Designing an antibody against a deazaflavin-dependent oxidoreductase

The target was a deazaflavin-dependent oxidoreductase of the nitroreductase family, from Actinomycetes.

Target sequence: MDERIVRNQAVIEEFRANGGVVGGAYEGRDLLLLHHQGARTGASHISPLCYLPAGEALVVVAANGGRPNHPGWYHNLVARPEVEVEVGADRRSATARIAQGTERDALVQRFHQETPFFTRFADAAGREIPVVVIEPR

Starting antibody Fv: VH: EVQLQQFGAELVKPGASVKISCKASGYDITLYAMDWVKQSHGKSLEWIGDIFLFFDTTVYNQKFKGKATLTVDKSSSTAYMELRSLTSEDTAIYYCARGGLFSLDHWGQGTSVTVSS VL: DIVMTQSPSSLSVSAGEKVTMSCKSSQSLLSKYKKISYLAWYQQKPGQPPKLLISGASTRASGVPDRFTGSGSGTDFTLTISSVQAEDLAVYYCQNIKRVPLTFGAGTKLELK

Folding the sequences together gives this model.
Amino acid sequence: MDERIVRNQAVIEEFRANGGVVGGAYEGRDLLLLHHQGARTGASHISPLCYLPAGEALVVVAANGGRPNHPGWYHNLVARPEVEVEVGADRRSATARIAQGTERDALVQRFHQETPFFTRFADAAGREIPVVVIEPR
Amino acid sequence: EVQLQQFGAELVKPGASVKISCKASGYDITLYAMDWVKQSHGKSLEWIGDIFLFFDTTVYNQKFKGKATLTVDKSSSTAYMELRSLTSEDTAIYYCARGGLFSLDHWGQGTSVTVSS
Amino acid sequence: DIVMTQSPSSLSVSAGEKVTMSCKSSQSLLSKYKKISYLAWYQQKPGQPPKLLISGASTRASGVPDRFTGSGSGTDFTLTISSVQAEDLAVYYCQNIKRVPLTFGAGTKLELK
């Protein structure tokens, strides 16, 4: 069994058991669970992601832990932007969009200011990190 | 209780490599970053980099890219740092430290590396 | 890189005196969303590794006496020892935890007269 799949399942279980709070590696971080479907396969996936709030929207970044390739969930959202998210104990319908231009630049700067975790991953990735705005529907 | 165990001293020749260890106990080594810090004689502290297995990431201070390599052996709960192409500039005490969101909250005792012919 | 500037480089004081030392960062360490500054303070006694004193600019680590107080936000930070004891003789370092490289200040050395 893929070690990452096992880790994600444990995070999801803890998230749901504790009203969206996950300790360990995620201690002190704000998390959501993104429900997305495979662009090629249509298979359902759940990915735990760190976010920043922006009004009623939730902003996430496709840093992929600093890896050179974009994460699978990003490609899935480009293909299928209608998603659901879990935040705290709440489950919401949402539409994902990719931030562009000056909006993207402003949100990247906000992530640098607010989440040192992002800065570490952005420095490691060596690529322009996509910024995704998850808006309530 | 969280403990990071490092072993005392390494005397090495210029041009060689050294691999120093940091054994973690009292917590799951994969759930925190492991940071490495250099302290040259009578000098301040320099951050070398960290490795965080939960996120499968390794980040280096640009100054130490190509000099240091960070790894972790999960089965033995041991972090390693390899320093290569050693010169007298590499003579220092090297600490491992557990990295959290807000601090390096636990430190090893340090390994003294001396590079001399 | 974020430059961390500590002052003074050394202090010589009598036991029981109040000591204040400064740490300034070249960029803001504040998270406005979390309302915390990503700054840590460490104490290093001779022959020992650094020991965490303060995280988040103002939160004392477990076991740290309440005579140690961290304050400040953004770019200007202060470590205060309200009544210095002999065991407090050490070098004190601040560290940027916000952005890689996670740079340290040059330290403030505290000595007893």

The site centred on the target's G23 to D30 loop and a largely helical stretch from H112 to F121, with E3, R7 and R67 also taking part. Antibody residues are marked HC (heavy chain) or LC (light chain) and numbered sequentially along each chain; unmarked residues belong to the target. Nothing here was measured: all structures and outcomes were predicted. Each round edited the best design so far, the incumbent.

1. HC L31->Q changed a CDR-H1 leucine that only grazed G24 and A25. Predicted affinity rose sharply over the starting design, and the variant became the incumbent. The glutamine hydrogen-bonded to the A25 backbone, and LC K98 gained contact with P116. An exposed loop backbone probably suited an amide better than a hydrocarbon.

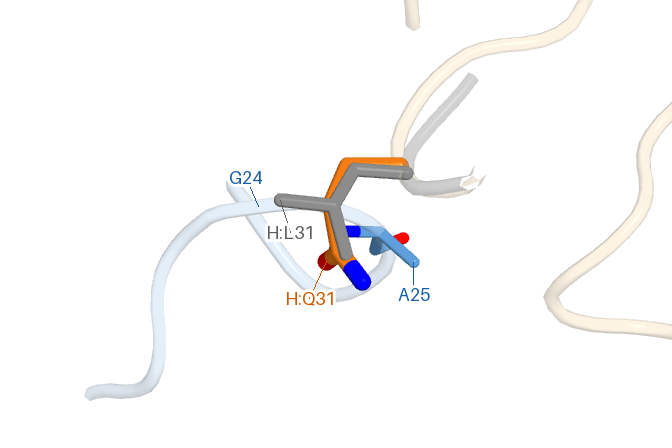
HC L31->Q beside G24 and A25, with the old side chain gray, the new one orange and target residues blue. Here and below, any dashes link polar atoms that lie close in one sampled model; the text goes by what most predictions agree on, which may be fewer bonds.

2. LC Y33->K and LC Y38->M replaced two CDR-L1 tyrosines. The first had lain against D30, L52, P53 and E114, hydrogen-bonding to both acidic residues; the second had rested on P116. The predicted outcome was a large loss of affinity, and the incumbent stayed. The variant could not be placed reliably. Lost aromatic packing was a plausible cause, though neither edit was tested alone.

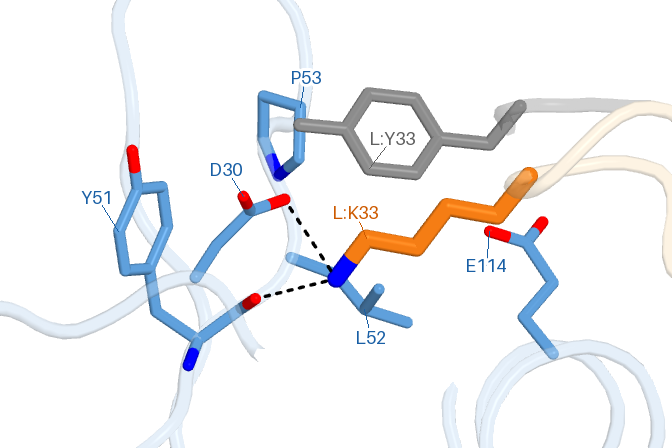
LC Y33->K with D30, L52, P53 and E114.

3. HC F52->M, HC T57->Y and HC L101->W altered residues that touched A25 and F117, F121, and G28, respectively. The complex was likely looser than the incumbent's, and the edits were dropped. The tryptophan bonded to the A25 backbone and reached R29, F117, R120 and F121, while the tyrosine kept F121. However, HC M52 and HC F55 both lost F117, and LC K98 lost P116. The added bulk may have displaced better packing.

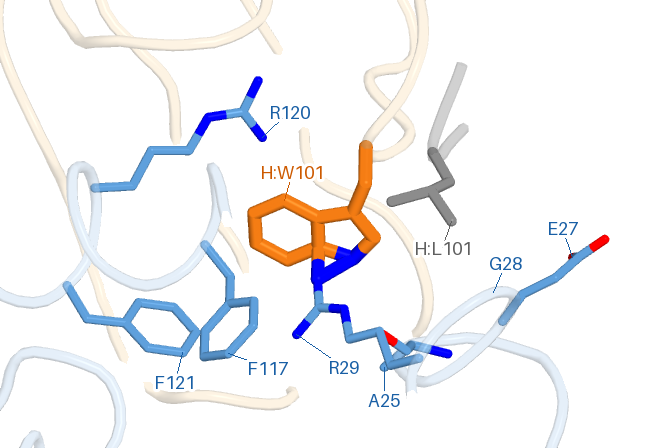
HC L101->W among A25, G28, R29, F117, R120 and F121.

4. HC F55->Y added a hydroxyl to a CDR-H2 ring nestled among A25, Y26, F117 and F121. Predicted affinity fell, so the incumbent remained. The tyrosine hydrogen-bonded to R29 and the A25 backbone but lost Y26 and F117. The polar bonds apparently did not repay the lost aromatic contacts.

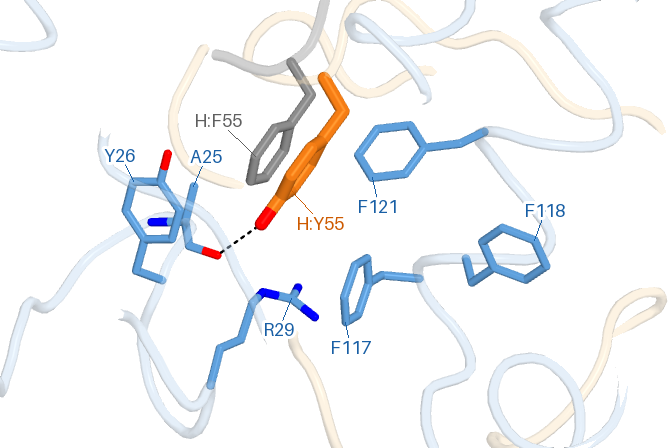
HC F55->Y with A25, Y26, R29, F117 and F121.

5. HC F55->Y, in that same aromatic cluster, was combined with LC K32->E and LC K98->Y. LC K32 had bonded through its backbone to E114, and LC K98, in CDR-L3, had touched Q113 and P116. The prediction was a gain of affinity, and all three edits were carried forward. LC Y98 kept both contacts and bonded to the Q113 backbone, while LC E32 preserved the E114 bond. HC Y55 made its round 4 bonds but now retained F117, and HC Y32 bonded to E27. Since the HC edit alone had hurt, one or both LC edits probably supplied the benefit.

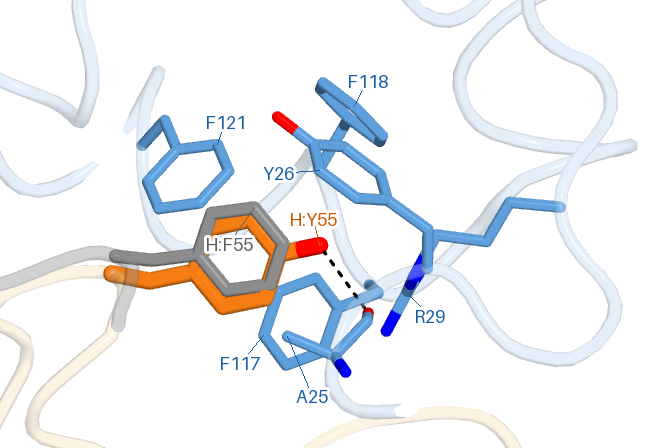
HC F55->Y near A25, Y26, R29, F117 and F121.

6. HC F54->N and LC K34->M replaced a CDR-H2 ring lying against R7, A25 and Y26 and a CDR-L1 lysine bonded to the G28 backbone. The complex was likely far looser, and the incumbent was kept. No dependable binding arrangement emerged. Losing either the ring's surface or the lysine's charged donor group could have been responsible.

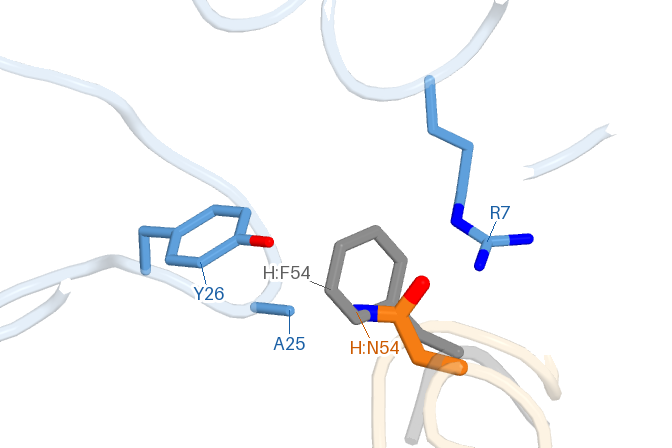
HC F54->N beside R7, A25 and Y26.

7. HC D50->Y changed the CDR-H2 aspartate that formed a salt bridge with R120. Predicted affinity fell steeply, and the edit was discarded. The modelled complex was too uncertain to read, but a bulky, neutral ring would be expected to forfeit the charge pairing.

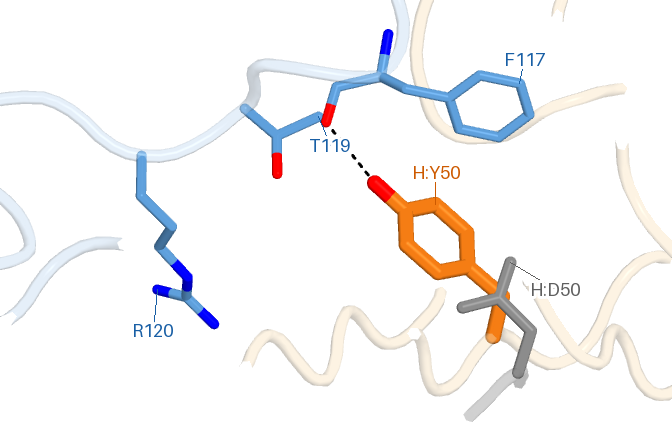
HC D50->Y with F117, T119 and R120.

8. HC D50->K, LC K34->R and LC Y38->H changed the partners of R120, G28 and P116, respectively. The predicted outcome was a large loss of affinity, leaving the incumbent in place. There was again no trustworthy pose. A lysine facing R120 would probably repel it, although the LC edits may also have contributed.

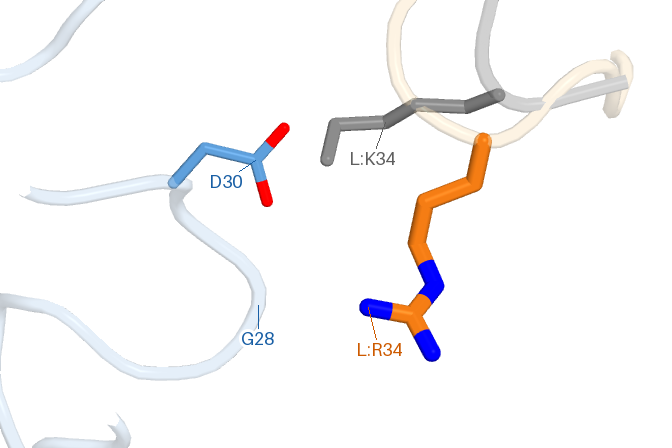
LC K34->R near G28 and D30, with the variant laid onto the earlier design's pose.

9. HC Y55->W, LC Y33->W and LC Y38->P replaced three tyrosines. The first had contacted A25, R29, F117 and F121, the second D30, L52, P53 and E114, and the third P116. The complex was likely much looser, and none of the edits was kept. Its geometry could not be settled. The larger rings may have crowded the site, or proline may have distorted CDR-L1.

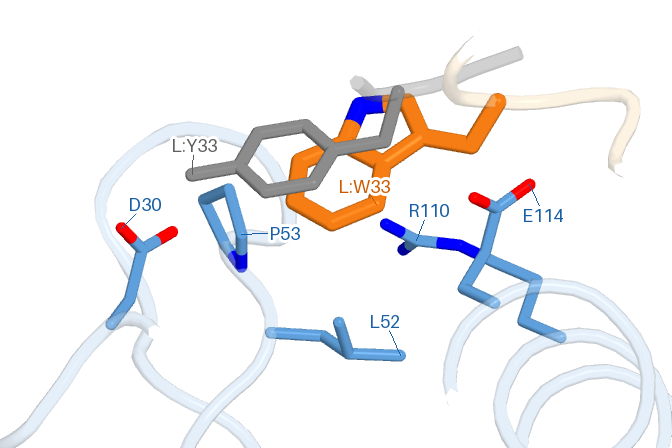
LC Y33->W with D30, L52, P53, R110 and E114.

10. LC Y98->G removed the side chain that lay against Q113 and P116, at a position bonded to the Q113 backbone. Predicted affinity dropped far below that of the incumbent, which stayed. Glycine merely brushed P116, suggesting that the ring's packing mattered; a floppier loop may have added to the cost.

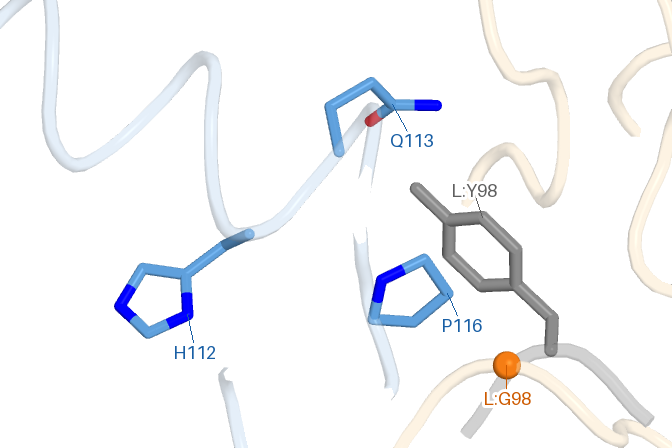
LC Y98->G beside H112, Q113 and P116.

11. HC Q31->F replaced the glutamine bonded to the A25 backbone. A large loss of affinity was predicted, and glutamine was retained. Like the original leucine, phenylalanine only skimmed G24 and A25. Neither side chain could donate a hydrogen bond, which was probably what this position needed.

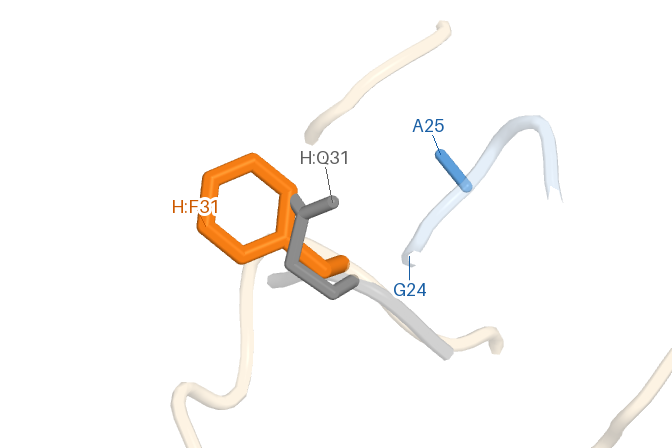
HC Q31->F next to G24 and A25.

12. LC S31->R and LC R99->Q changed a CDR-L1 serine bonded to the backbone and side chain of E114, and a CDR-L3 arginine touching T119. The complex was likely about as tight as before, so the incumbent stood. LC R31 kept the backbone bond and leaned on E114, while LC Q99 hardly reached P116. HC L101 gained R29, but LC Y33 lost D30 and LC K34 lost G28. Gains and losses may have cancelled.

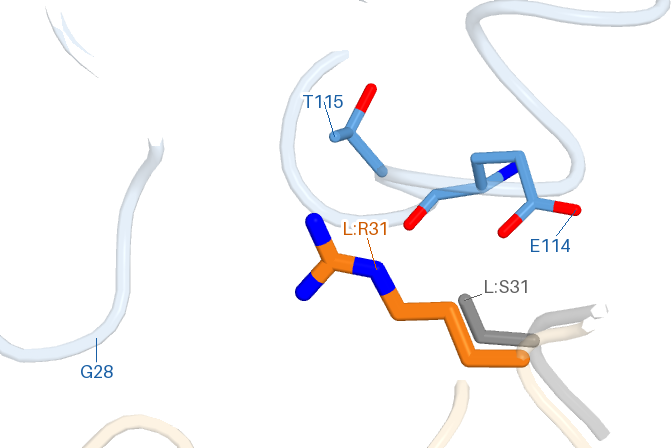
LC S31->R with G28, E114 and T115.

13. LC S31->A removed the hydroxyl from that same E114-bonded serine. Predicted affinity rose, and the variant became the incumbent. Alanine sat against E114 without the serine's bonds. LC K34 and LC Y38 gained backbone-mediated bonds with E114, and LC E32 met Q113, although LC Y33 lost D30 and L52. The small nonpolar residue may have let the loop settle more favorably against the helix.

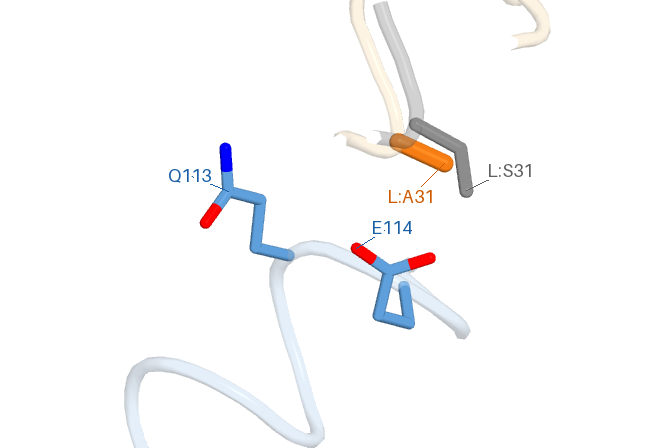
LC S31->A beside Q113 and E114.

14. HC L53->Y and HC Y55->F changed a CDR-H2 leucine with no lasting target contact and the tyrosine touching A25, R29, F117 and F121. The predicted outcome was a gain of affinity, and both edits were kept. HC F55 regained Y26 while giving up the hydrogen bonds and F121, HC Y53 grazed E3 and R7, and HC T57 gained R120. Round 4 suggested that restoring phenylalanine helped, but the two edits were not separated here.

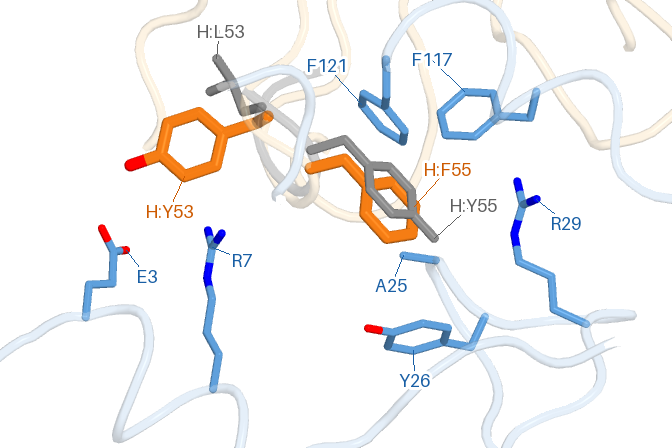
HC Y55->F and HC L53->Y with E3, R7, A25, Y26, R29, F117 and F121.

15. HC F52->I replaced a CDR-H2 ring that touched both A25 and F117. The complex was likely looser, and the incumbent held. Isoleucine kept only F117, and HC T57 lost R120. Methionine had kept only A25 in round 3, so spanning both probably took a ring.

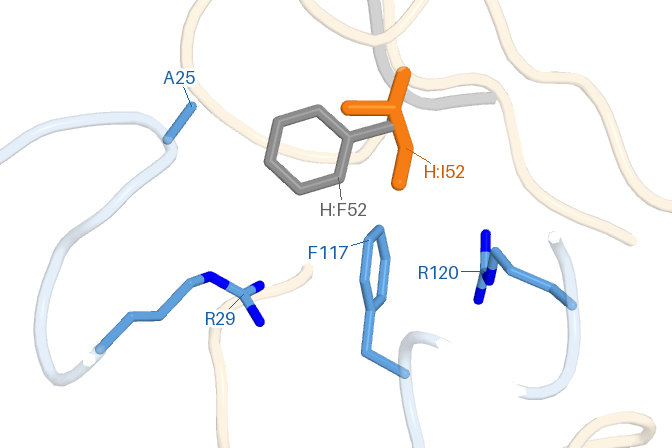
HC F52->I among A25, R29, F117 and R120.

The best design overall came from round 14 and was predicted to bind far better than the start, with a confidently modelled interface. It carried HC L31->Q, HC L53->Y, LC S31->A, LC K32->E and LC K98->Y.

Final design: VH: EVQLQQFGAELVKPGASVKISCKASGYDITQYAMDWVKQSHGKSLEWIGDIFYFFDTTVYNQKFKGKATLTVDKSSSTAYMELRSLTSEDTAIYYCARGGLFSLDHWGQGTSVTVSS VL: DIVMTQSPSSLSVSAGEKVTMSCKSSQSLLAEYKKISYLAWYQQKPGQPPKLLISGASTRASGVPDRFTGSGSGTDFTLTISSVQAEDLAVYYCQNIYRVPLTFGAGTKLELK

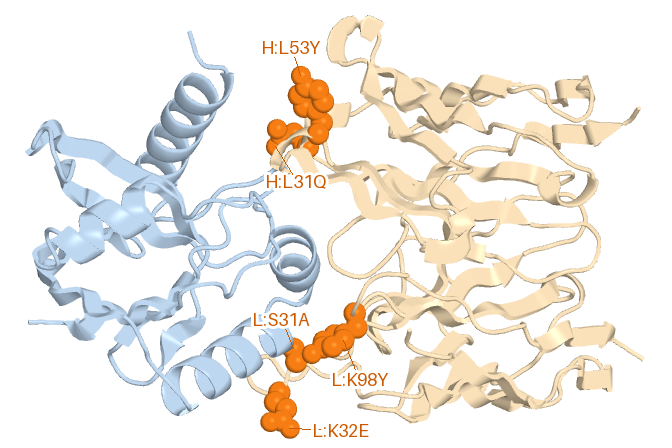
The whole final complex, with the target pale blue, the binder pale orange and side chains that differ from the start as orange spheres.

The predictions favored a hydrogen-bonding glutamine at HC 31 for the A25 backbone, an acid at HC 50 for R120, and phenylalanines at HC 52 and HC 55 across A25 and F117. Along Q113 to P116, they favored a small alanine at LC 31 and a tyrosine ring at LC 98. HC F54, LC Y33, LC K34 and LC Y38 seemed worth preserving, though they were changed only in combinations. The predictions argued against a hydrophobe at HC 31, losing the charge at HC 50, an aliphatic chain at HC 52, glycine at LC 98, and trading aromatic packing for hydrogen bonds at HC 55.